Antibody Fv variants against a CdiI immunity protein domain from Caldithrix abyssi

An exposed tryptophan on a helix is the most distinctive residue of the site examined here, and acidic side chains surround it on neighbouring helices. The target is a CdiI immunity protein domain-containing protein from Caldithrix abyssi. The binder is an antibody Fv, with its heavy chain written HC and its light chain LC. Every structure here is a model, and every gain, loss or tie is a computed estimate, not a measurement.

Target sequence: MDKQKIKEWFPSAFMRYTRFYKDLANADVPSEEHDDLILCREEIEDFMELFPDELTDEQKKAIQKADRWILEHADQVIPQIRGFTNKPSAKYWWEHPSTLSQKAAQLMNDE

Starting design: VH: EVQLVESGGGLMRPGGSLKLSCAASGFTFSKYSMSWVRQTPEKRLEWVAYISDRGSTTYYADTEKGRFTISRDNAKNTLYLQLSSLKIEDTAMYYCVRPSYRGRYLSYWGQGTSVTVSS VL: DIKMTQSPSSMYASLGERVTFTCKASQDIFHYISWFQQRPGKSPKTLIYRSALLADGVPSRFSGSGSGQDYSLTISSLEYEDMGVYFCLQDLQKPYTFGGGTKLELK

Modelled complex:
């Protein structure tokens, strides 16, 4: 695992995901833009695991805002996920339709 | 193996029209957006047009807007570029370009087809 | 539109030298830059995407770096097959725009 490369990728992954996450629910957005957003969120997760103390509170809140929005709009997001990944579903829930659906149902029930 | 083969170029007069084709093989064509990129005689590269995998979204460079139409036929694995109202400045080698598997990044280039516009 | 400036337009280098190409964007492009090689008489070939990620089959002597508006491509030890023109492209936003290219000639 190349820690330095994960640290180098984080700024672009963070900017892309936190600015464009709503495109995951937009069927008119091309599939490769959806895939890029999924990869950006994966890169954010890898950064959070390796460098948890380097996230500001503002960055954490921005990621959480995007994540919550995806869960609240799961009905529109799930059809856009092409499912080409074999990553563990518990950690990479946004890449797996069934795990996303379960988390979205939990969110609605915990209201 | 990814293969992209352009055709349909030729010698044209200004004001003419021409339709370029790109035959794709070695991958699932309908899963990928496609672009046309041209190279001028001065060797400058210019991104010309983009079409999404389903064909529902298109983008054009400002200099070609209104004169060029990108389209695709996913059943025939073929990308098209309709050139209309040709200008001398449209003289270039036209490349068909596919993005990488896991991204939006221009990655696979065809051999090109030559368009020459002269009076 | 985002403008990409490459300089110099050409350079000469000897086999085994370290060679660095530079590209400047008119605004921050957040690592959304790709690098291409065009050998004489050939189509462009993608070397690097997302500022530093090697494309499949590209030798490890190629590397990319930079941030903000300033990016570079480095060949750690120049080989004969590396002759050609090198282009950068910003792929942050459409319309995607290329730099003017830097021609590399072997001494």
């Amino acid at each position: 695992m190349d820690k330095q490369k994960i640290k180098e990728w984080f700024p672009s992954a963070f900017m892309r995901y936190t600015r464009f996450y709503k495109d995951l629910a937009n069927a008119d957005v091309p599939s490769e833009e959806h895939d890029d957003l999924i990869l950006c969120r994966e890169e954010i997760e890898d950064f959070m695991e390796l460098f948890p103390d380097e996230l500001t509170d503002e960055q954490k809140k921005a990621i959480q805002k995007a994540d919550r929005w995806i869960l609240e709009h799961a009905d529109q997001v799930i059809p856009q996920i092409r499912g080409f990944t074999n990553k563990p579903s518990a950690k990479y829930w946004w890449e797996h339709p069934s795990t996303l659906s379960q988390k979205a149902a939990q969110l609605m029930n915990d209201e | 193996e990814v293969q992209l083969v352009e055709s349909g170029g030729g010698l044209m007069r200004p004001g003419g029209s021409l339709k370029l084709s790109c035959a794709a093989s070695g991958f699932t064509f309908s899963k990928y957006s496609m672009s046309w990129v041209r190279q001028t005689p001065e060797k400058r590269l210019e991104w010309v047009a983009y079409i999404s995998d389903r064909g529902s979204t298109t983008y054009y460079a400002d200099t070609e807007k209104g004169r060029f139409t990108i389209s695709r036929d996913n059943a025939k694995n073929t990308l098209y570029l309709q050139l209309s109202s040709l200008k001398i400045e449209d003289t270039a080698m036209y490349y068909c370009v596919r993005p990488s598997y896991r991204g939006r990044y221009l990655s696979y280039w065809g051999q090109g087809t030559s368009v020459t516009v002269s009076s | 539109d985002i403008k990409m400036t490459q300089s110099p337009s050409s350079m000469y280098a000897s086999l085994g030298e370290r060679v660095t190409f530079t590209c400047k964007a008119s605004q921050d492009i957040f690592h959304y830059i790709s690098w291409f090689q065009q050998r004489p008489g050939k189509s462009p070939k993608t070397l690097i995407y997302r500022s530093a990620l090697l494309a499949d089959g590209v030798p490890s002597r190629f590397s990319g770096s930079g941030s903000g508006q300033d990016y570079s491509l480095t060949i750690s030890s120049l080989e004969y097959e590396d002759m050609g023109v090198y282009f950068c492209l910003q792929d942050l936003q459409k319309p995607y725009t290329f730099g003017g290219g830097t021609k590399l000639e072997l001494k």

Residues are numbered sequentially along each chain. The tryptophan is target Trp9, which LC Leu53 covers in the starting model. Nearby, LC Arg50 pairs with target Glu43 and hydrogen-bonds to Ser12. The heavy chain faces the acidic stretch from Glu32 to Asp36, where HC Arg104 forms a salt bridge with Glu33. Each variant below is compared with the working design, meaning the best design so far.

1. Variant 1 combines two HC substitutions, aspartate 53 to tyrosine in CDR-H2 and arginine 104 to tryptophan in CDR-H3. Computed binding goes down sharply, and the working design stays as it is. Before the change, HC Asp53 hydrogen-bonds to target Ser31, while HC Arg104 pairs with Glu33 and packs against Glu32. Neither new side chain is placed confidently. A likely factor is that tryptophan brings no positive charge to this acidic surface.

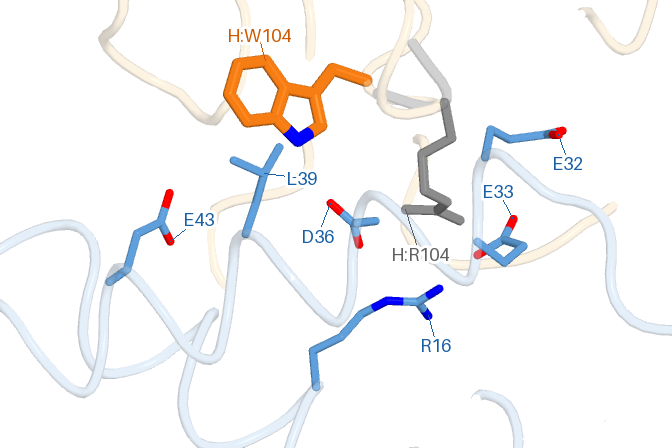
HC arginine 104 to tryptophan, laid onto the earlier pose, with the old side chain gray, the new one orange and target residues including Glu32, Glu33 and Asp36 blue. Here and below, any dashes link polar atoms that lie close in one sampled model; the text follows the consensus of the predictions, so the two can differ.

2. Variant 2 pairs HC serine 33 to tyrosine, in CDR-H1, with HC arginine 104 to lysine. Predicted affinity falls by a large margin, so neither substitution is kept. HC Ser33 starts with a hydrogen bond to target Glu32, and HC Arg104 with its salt bridge to Glu33. The model again gives no trustworthy placement for the new residues. Lysine preserves the positive charge, so the added bulk of tyrosine is the likelier problem, though the pair cannot settle it.

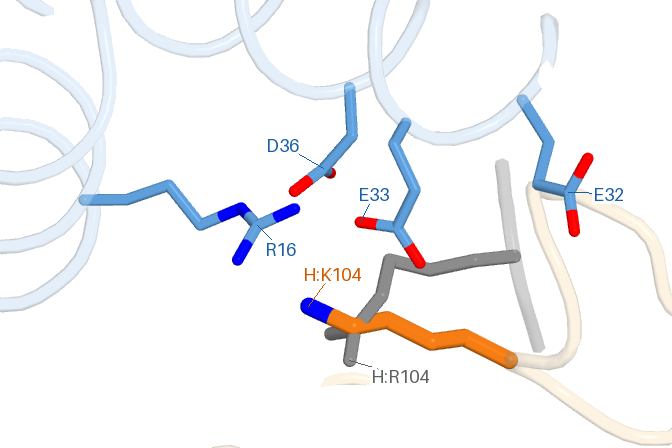
HC arginine 104 to lysine, laid onto the earlier pose, near target Arg16, Glu32, Glu33 and Asp36.

3. Variant 3 changes two LC residues, arginine 50 to phenylalanine in CDR-L2 and tyrosine 96 to phenylalanine in CDR-L3. Predicted binding is greatly reduced, and the working design is retained. LC Arg50 had joined target Glu43 in a salt bridge and Ser12 in a hydrogen bond; LC Tyr96 made only slight contact with Glu33. The new contacts cannot be read with confidence, but phenylalanine at 50 cannot replace the charge pairing, which probably matters.

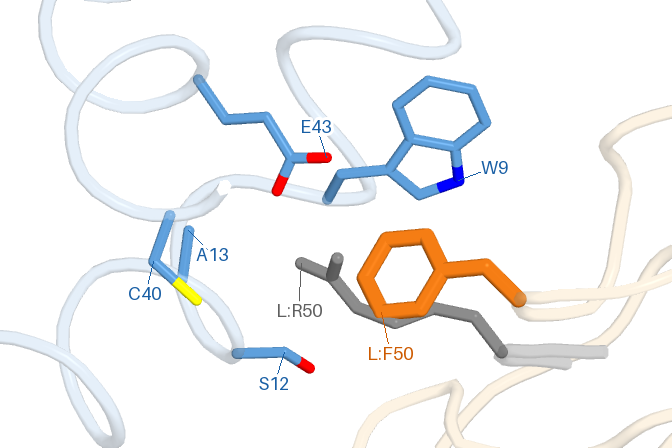
LC arginine 50 to phenylalanine, near target Trp9, Ser12 and Glu43.

4. Variant 4 carries a single substitution, HC arginine 102 to tryptophan in CDR-H3. Computed binding goes down, and arginine stays. The arginine packs on target Leu39; the tryptophan packs on both Leu39 and Phe84, and LC Lys94 gains a salt bridge with Glu32. These contacts do not explain the loss. Removing a positive charge close to an acidic surface may contribute.

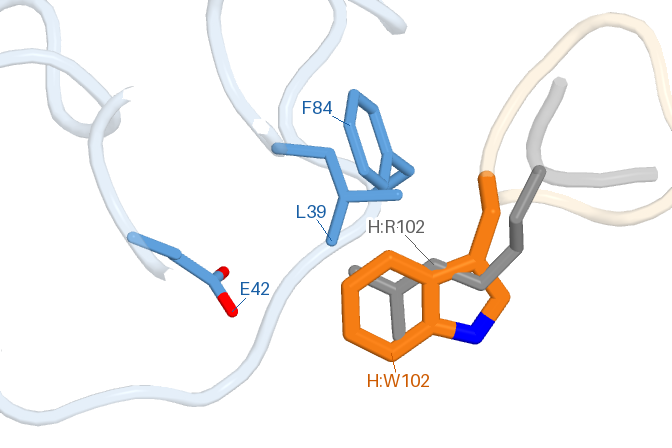
HC arginine 102 to tryptophan, near target Leu39, Glu42 and Phe84.

5. Variant 5 joins HC tyrosine 105 to lysine, in CDR-H3, with LC leucine 53 to valine, in CDR-L2. Predicted binding is essentially unchanged, and neither substitution is carried forward. At HC 105, a hydrogen bond to target Asp36 gives way to packing on Glu32. LC Val53 still covers Trp9. Elsewhere, HC Ser52 loses its packing on Pro30 and HC Asp53 its hydrogen bond to Ser31. Lysine's positive charge beside acidic residues may help offset these losses.

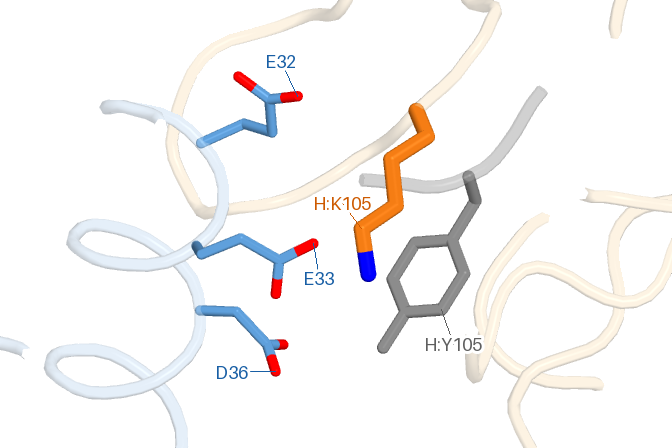
HC tyrosine 105 to lysine, near target Glu32, Glu33 and Asp36.

6. Variant 6 makes two CDR-H3 substitutions, HC tyrosine 101 to arginine and HC arginine 104 to lysine. Predicted affinity neither rises nor falls appreciably, so the working design stands. HC Arg101 packs on target Phe84 just as the tyrosine did. HC Lys104 keeps the salt bridge with Glu33 and the packing on Glu32, and it also reaches Asp36. Like arginine, it sits close to the similarly charged Arg16. The conserved charge plausibly accounts for the tie.

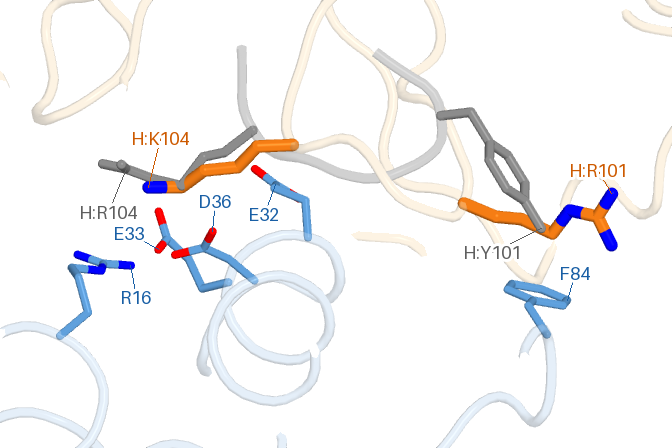
HC tyrosine 101 to arginine and HC arginine 104 to lysine, near target Arg16, Glu33 and Phe84.

7. Variant 7 also alters CDR-H3, with HC serine 100 to glycine and HC tyrosine 101 to aspartate. Predicted binding is improved, and both substitutions enter the working design. Serine 100 had no steady contact, and glycine makes only slight ones. HC Asp101 exchanges packing on target Phe84 for a salt bridge with Arg82. The whole pose shifts: HC Tyr32 now packs on Arg82, while HC Tyr50 leaves Pro30. Opposite charges at HC 101 and Arg82 offer a plausible reason, but the two substitutions are not separated.

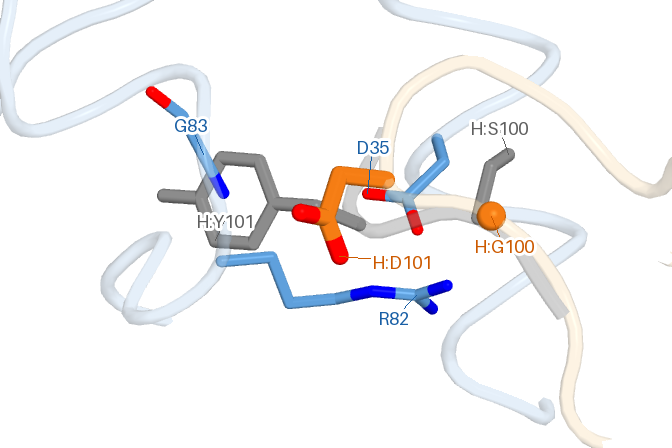
HC serine 100 to glycine and HC tyrosine 101 to aspartate, with the old binder laid onto the new pose, near target Asp35, Arg82 and Gly83.

8. Variant 8 replaces one CDR-H1 residue, HC tyrosine 32 to valine. Computed binding goes down steeply, and tyrosine remains. That tyrosine had packed on target Arg82, whereas valine makes no steady contact. The pose moves again, and HC Arg54 loses both its salt bridge with Asp28 and its packing on Ala27. New contacts, including a salt bridge from HC Arg102 to Glu43, do not compensate. Valine is probably too small, and lacks the aromatic ring, to stand in for tyrosine.

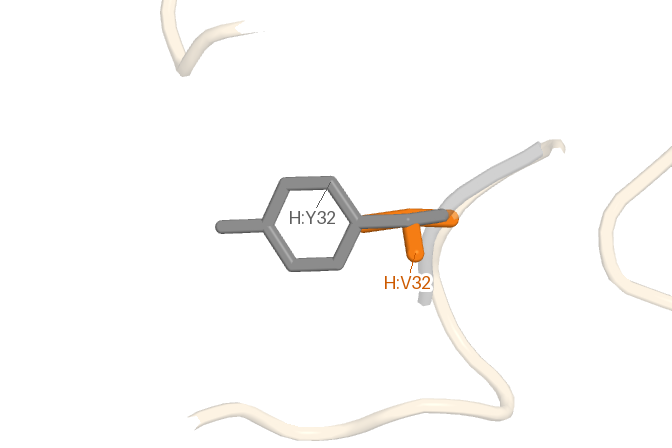
HC tyrosine 32 to valine, with the old binder laid onto the new pose and no target residue close enough to be drawn.

9. Variant 9 couples HC glycine 100 to tyrosine, in CDR-H3, with LC serine 51 to methionine, in CDR-L2. Predicted affinity falls, and both original residues stay. HC Gly100 had slight contact with target Asp35 and Arg82; tyrosine has none that is steady. LC Ser51 loses its hydrogen bond to Trp9, which methionine's nonpolar side chain is poorly suited to restore. HC Tyr32 also comes away from Arg82, despite a new HC Tyr105 hydrogen bond to Asp36. The pair leaves the cause shared.

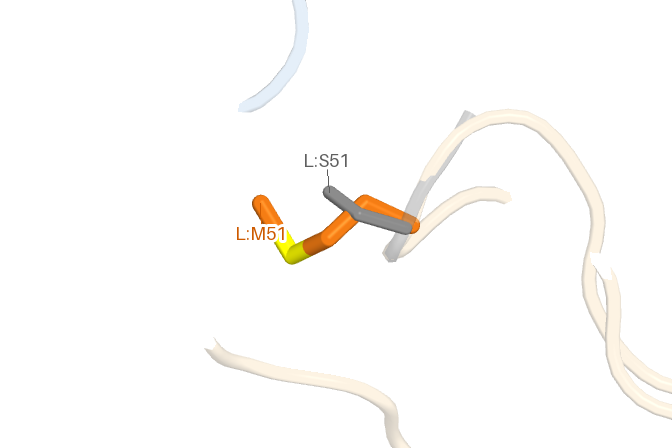
LC serine 51 to methionine, with the old binder laid onto the new pose and no target residue close enough to be drawn.

10. Variant 10 makes one CDR-H3 substitution, HC tyrosine 105 to histidine. Computed binding goes up, and histidine joins the working design. In the shifted pose tyrosine 105 had no steady contact; histidine packs on target Glu32 and Asp36 and hydrogen-bonds to Asp36. LC Lys94 gains salt bridges with Glu32 and Glu33, although HC Asp101 gives up its own with Arg82. Histidine's smaller, polar ring seems to suit this acidic surface.

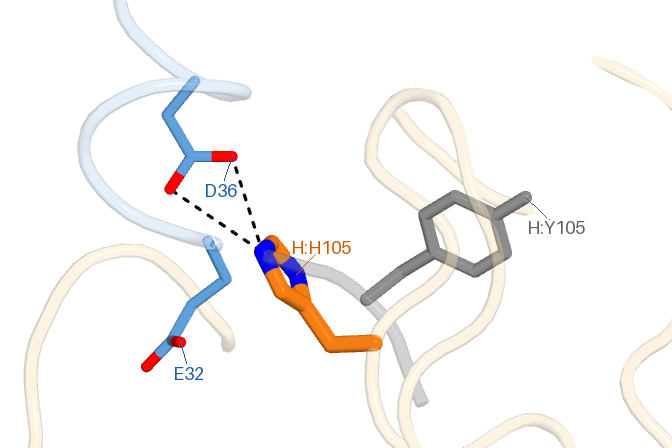
HC tyrosine 105 to histidine, near target Glu32 and Asp36.

11. Variant 11 combines HC aspartate 53 to asparagine, in CDR-H2, with LC arginine 50 to tyrosine, in CDR-L2. Predicted binding is strongly reduced, and neither substitution is adopted. HC Asp53 had hydrogen-bonded to target Ser31, including its backbone. LC Arg50 had paired with Glu43, hydrogen-bonded to Ser12 and packed on Trp9. The new residues have no reliable placement. Both substitutions remove a charge, and the loss at LC 50, opposite Glu43, is a reasonable suspect.

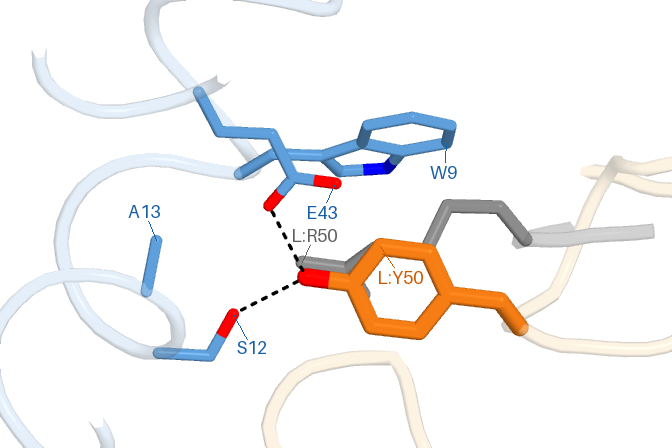
LC arginine 50 to tyrosine, near target Trp9, Ser12 and Glu43.

12. Variant 12 takes HC arginine 102 to valine, in CDR-H3, and LC leucine 53 to phenylalanine, in CDR-L2. Predicted affinity falls heavily, and the working design holds. HC Arg102 had a salt bridge with target Glu42 and a backbone hydrogen bond to Asp35; valine packs on Leu39 and Phe84 instead. LC Phe53 still covers Trp9 and adds Met1. The pose shifts, and HC His105 loses its bond to Asp36. Valine's lack of charge is one likely contributor.

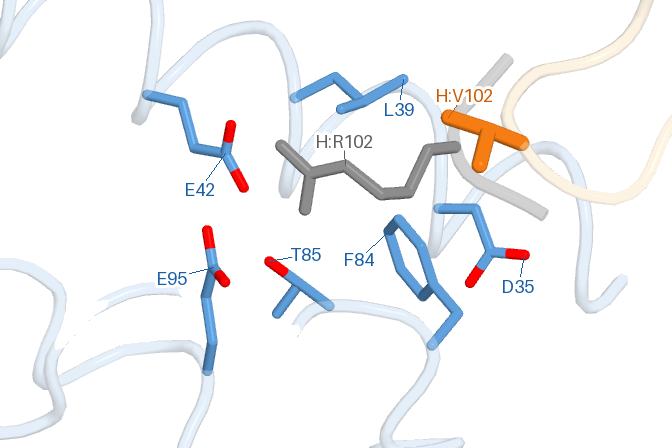
HC arginine 102 to valine, near target Asp35, Leu39, Glu42 and Glu95.

13. Variant 13 brings together LC alanine 52 to tryptophan, in CDR-L2, and LC leucine 92 to methionine, in CDR-L3. Computed binding goes down by a wide margin, so both are dropped. Tryptophan packs on target Lys5, as alanine did, and LC Met92 gains a backbone hydrogen bond to Arg16. Meanwhile HC Asp53 loses its hydrogen bonds to Ser31, and LC Arg50 its backbone bond to Trp9. The much larger tryptophan may disturb its surroundings.

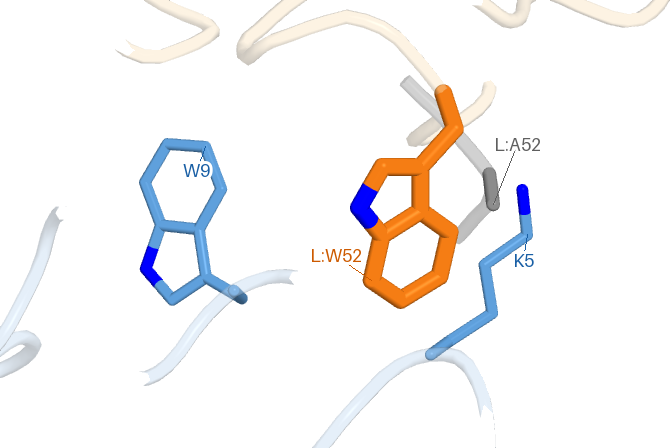
LC alanine 52 to tryptophan, near target Lys5 and Trp9.

14. Variant 14 pairs HC aspartate 53 to glutamate, in CDR-H2, with LC histidine 31 to glycine, in CDR-L1. Predicted binding is severely reduced, and the earlier residues remain. HC Glu53 keeps a hydrogen bond to target Ser31 and gains a salt bridge with Arg82, but lies close to the like-charged Asp35. LC His31 had packed on Glu8 and Trp9; glycine makes no steady contact. The pose shifts, and LC Arg50 also leaves Trp9. Glycine has no side chain to cover that tryptophan, a probable part of the loss.

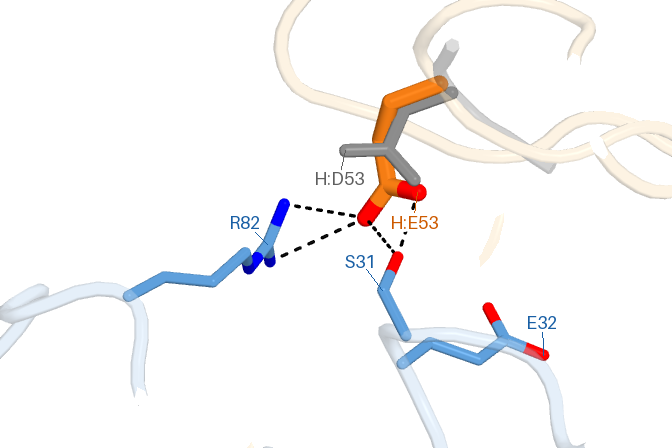
HC aspartate 53 to glutamate, with the old binder laid onto the new pose, near target Ser31, Glu32 and Arg82.

15. Variant 15 changes LC histidine 31 to phenylalanine, in CDR-L1, and LC aspartate 91 to tyrosine, in CDR-L3. Predicted affinity rises, and both substitutions are carried forward. Phenylalanine packs on target Glu8 and Trp9, as histidine did, while residue 91 has no steady contact before or after. LC Tyr32 loses a hydrogen bond to Arg16. A more hydrophobic ring against Trp9 may help, but LC Tyr91 could share the credit.

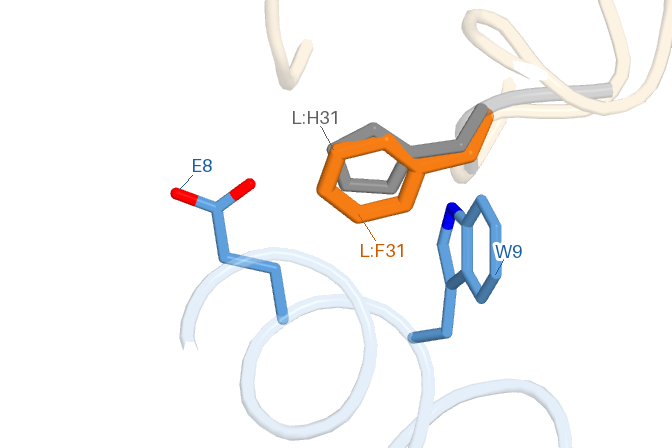
LC histidine 31 to phenylalanine, near target Glu8 and Trp9.

16. Variant 16 combines HC serine 33 to tyrosine, in CDR-H1, with HC glycine 103 to serine, in CDR-H3. Computed binding goes down drastically, and neither is kept. HC Tyr33 packs on target Glu32 where serine had hydrogen-bonded, and HC Ser103 loses glycine's slight contacts. HC Arg104 regains its salt bridge with Glu33, but HC Arg54 loses Asp28 and HC His105 no longer packs on Glu32. Tyrosine's bulk may displace these neighbours.

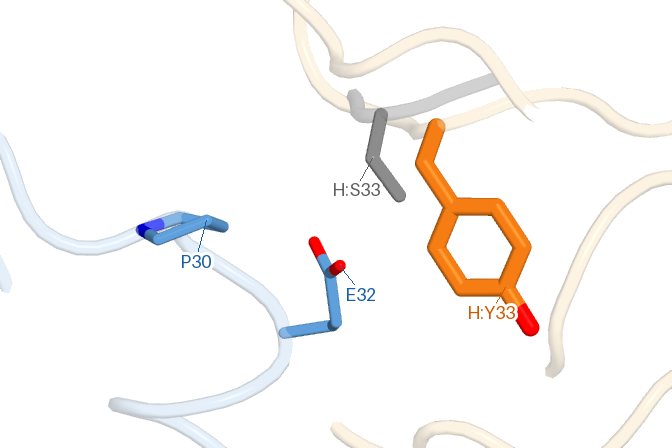
HC serine 33 to tyrosine, near target Pro30 and Glu32.

17. Variant 17 changes HC arginine 54 to glycine, in CDR-H2, and HC aspartate 101 to tyrosine, in CDR-H3. Predicted binding is about level with the working design, which therefore stays. Glycine abandons the salt bridge with target Asp28. HC Tyr101 packs on Phe84, whereas aspartate had sat near the like-charged Asp35. Relief of that repulsion may balance the lost salt bridge.

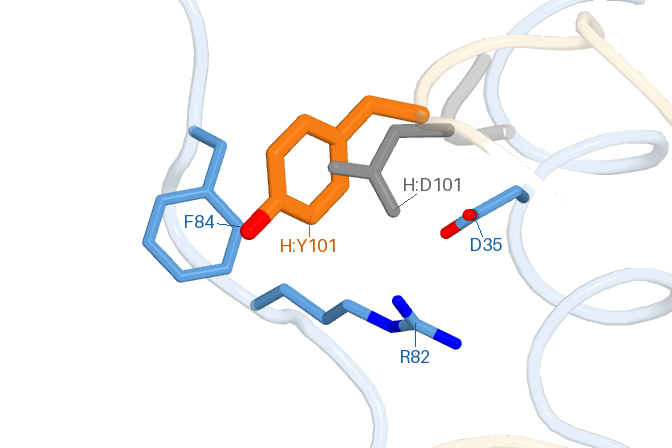
HC aspartate 101 to tyrosine, near target Asp35, Arg82 and Phe84.

The best design overall is variant 15, which is predicted to bind far better than the starting design and has a confidently modelled interface. It carries HC Gly100, Asp101 and His105, with LC Phe31 and Tyr91.

Final design: VH: EVQLVESGGGLMRPGGSLKLSCAASGFTFSKYSMSWVRQTPEKRLEWVAYISDRGSTTYYADTEKGRFTISRDNAKNTLYLQLSSLKIEDTAMYYCVRPGDRGRHLSYWGQGTSVTVSS VL: DIKMTQSPSSMYASLGERVTFTCKASQDIFFYISWFQQRPGKSPKTLIYRSALLADGVPSRFSGSGSGQDYSLTISSLEYEDMGVYFCLQYLQKPYTFGGGTKLELK

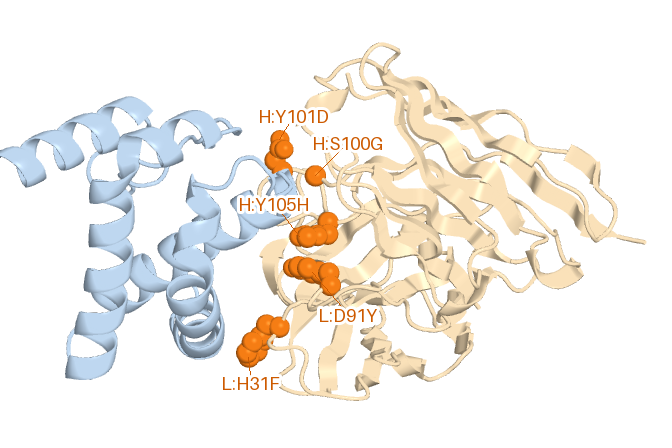
The whole final complex, with the target pale blue, the binder pale orange and the side chains that differ from the start as orange spheres.

What this target wants, according to the predictions, is a hydrophobic cover over Trp9 flanked by positive charge. LC 31 favors an aromatic ring, and glycine there accompanies a large loss. LC Leu53 also covers Trp9; valine appears tolerated. LC 50 favors arginine, which reaches Glu43, Ser12 and Trp9; both aromatic replacements coincide with large losses, though always alongside another substitution.

Against the acidic helices, HC 102 favors arginine, which pairs with Glu42 and Glu95 in the final model. HC 105 favors histidine, the clearest single gain. HC 104 seems to need positive charge, with lysine acceptable in one pairing. HC 32 favors tyrosine over valine, and HC 33 a small polar residue. HC 53 favors aspartate, which meets Arg82 in the final model, though its replacements were never tested alone. HC 101 is less settled: aspartate arrives with a gain, yet tyrosine later ties.

The predictions advise against uncharged residues at LC 50 and HC 102, and against bulk at HC 33 and probably LC 52. They also show that added packing alone is a poor guide, since tryptophan at HC 102 gains a contact and still loses predicted affinity.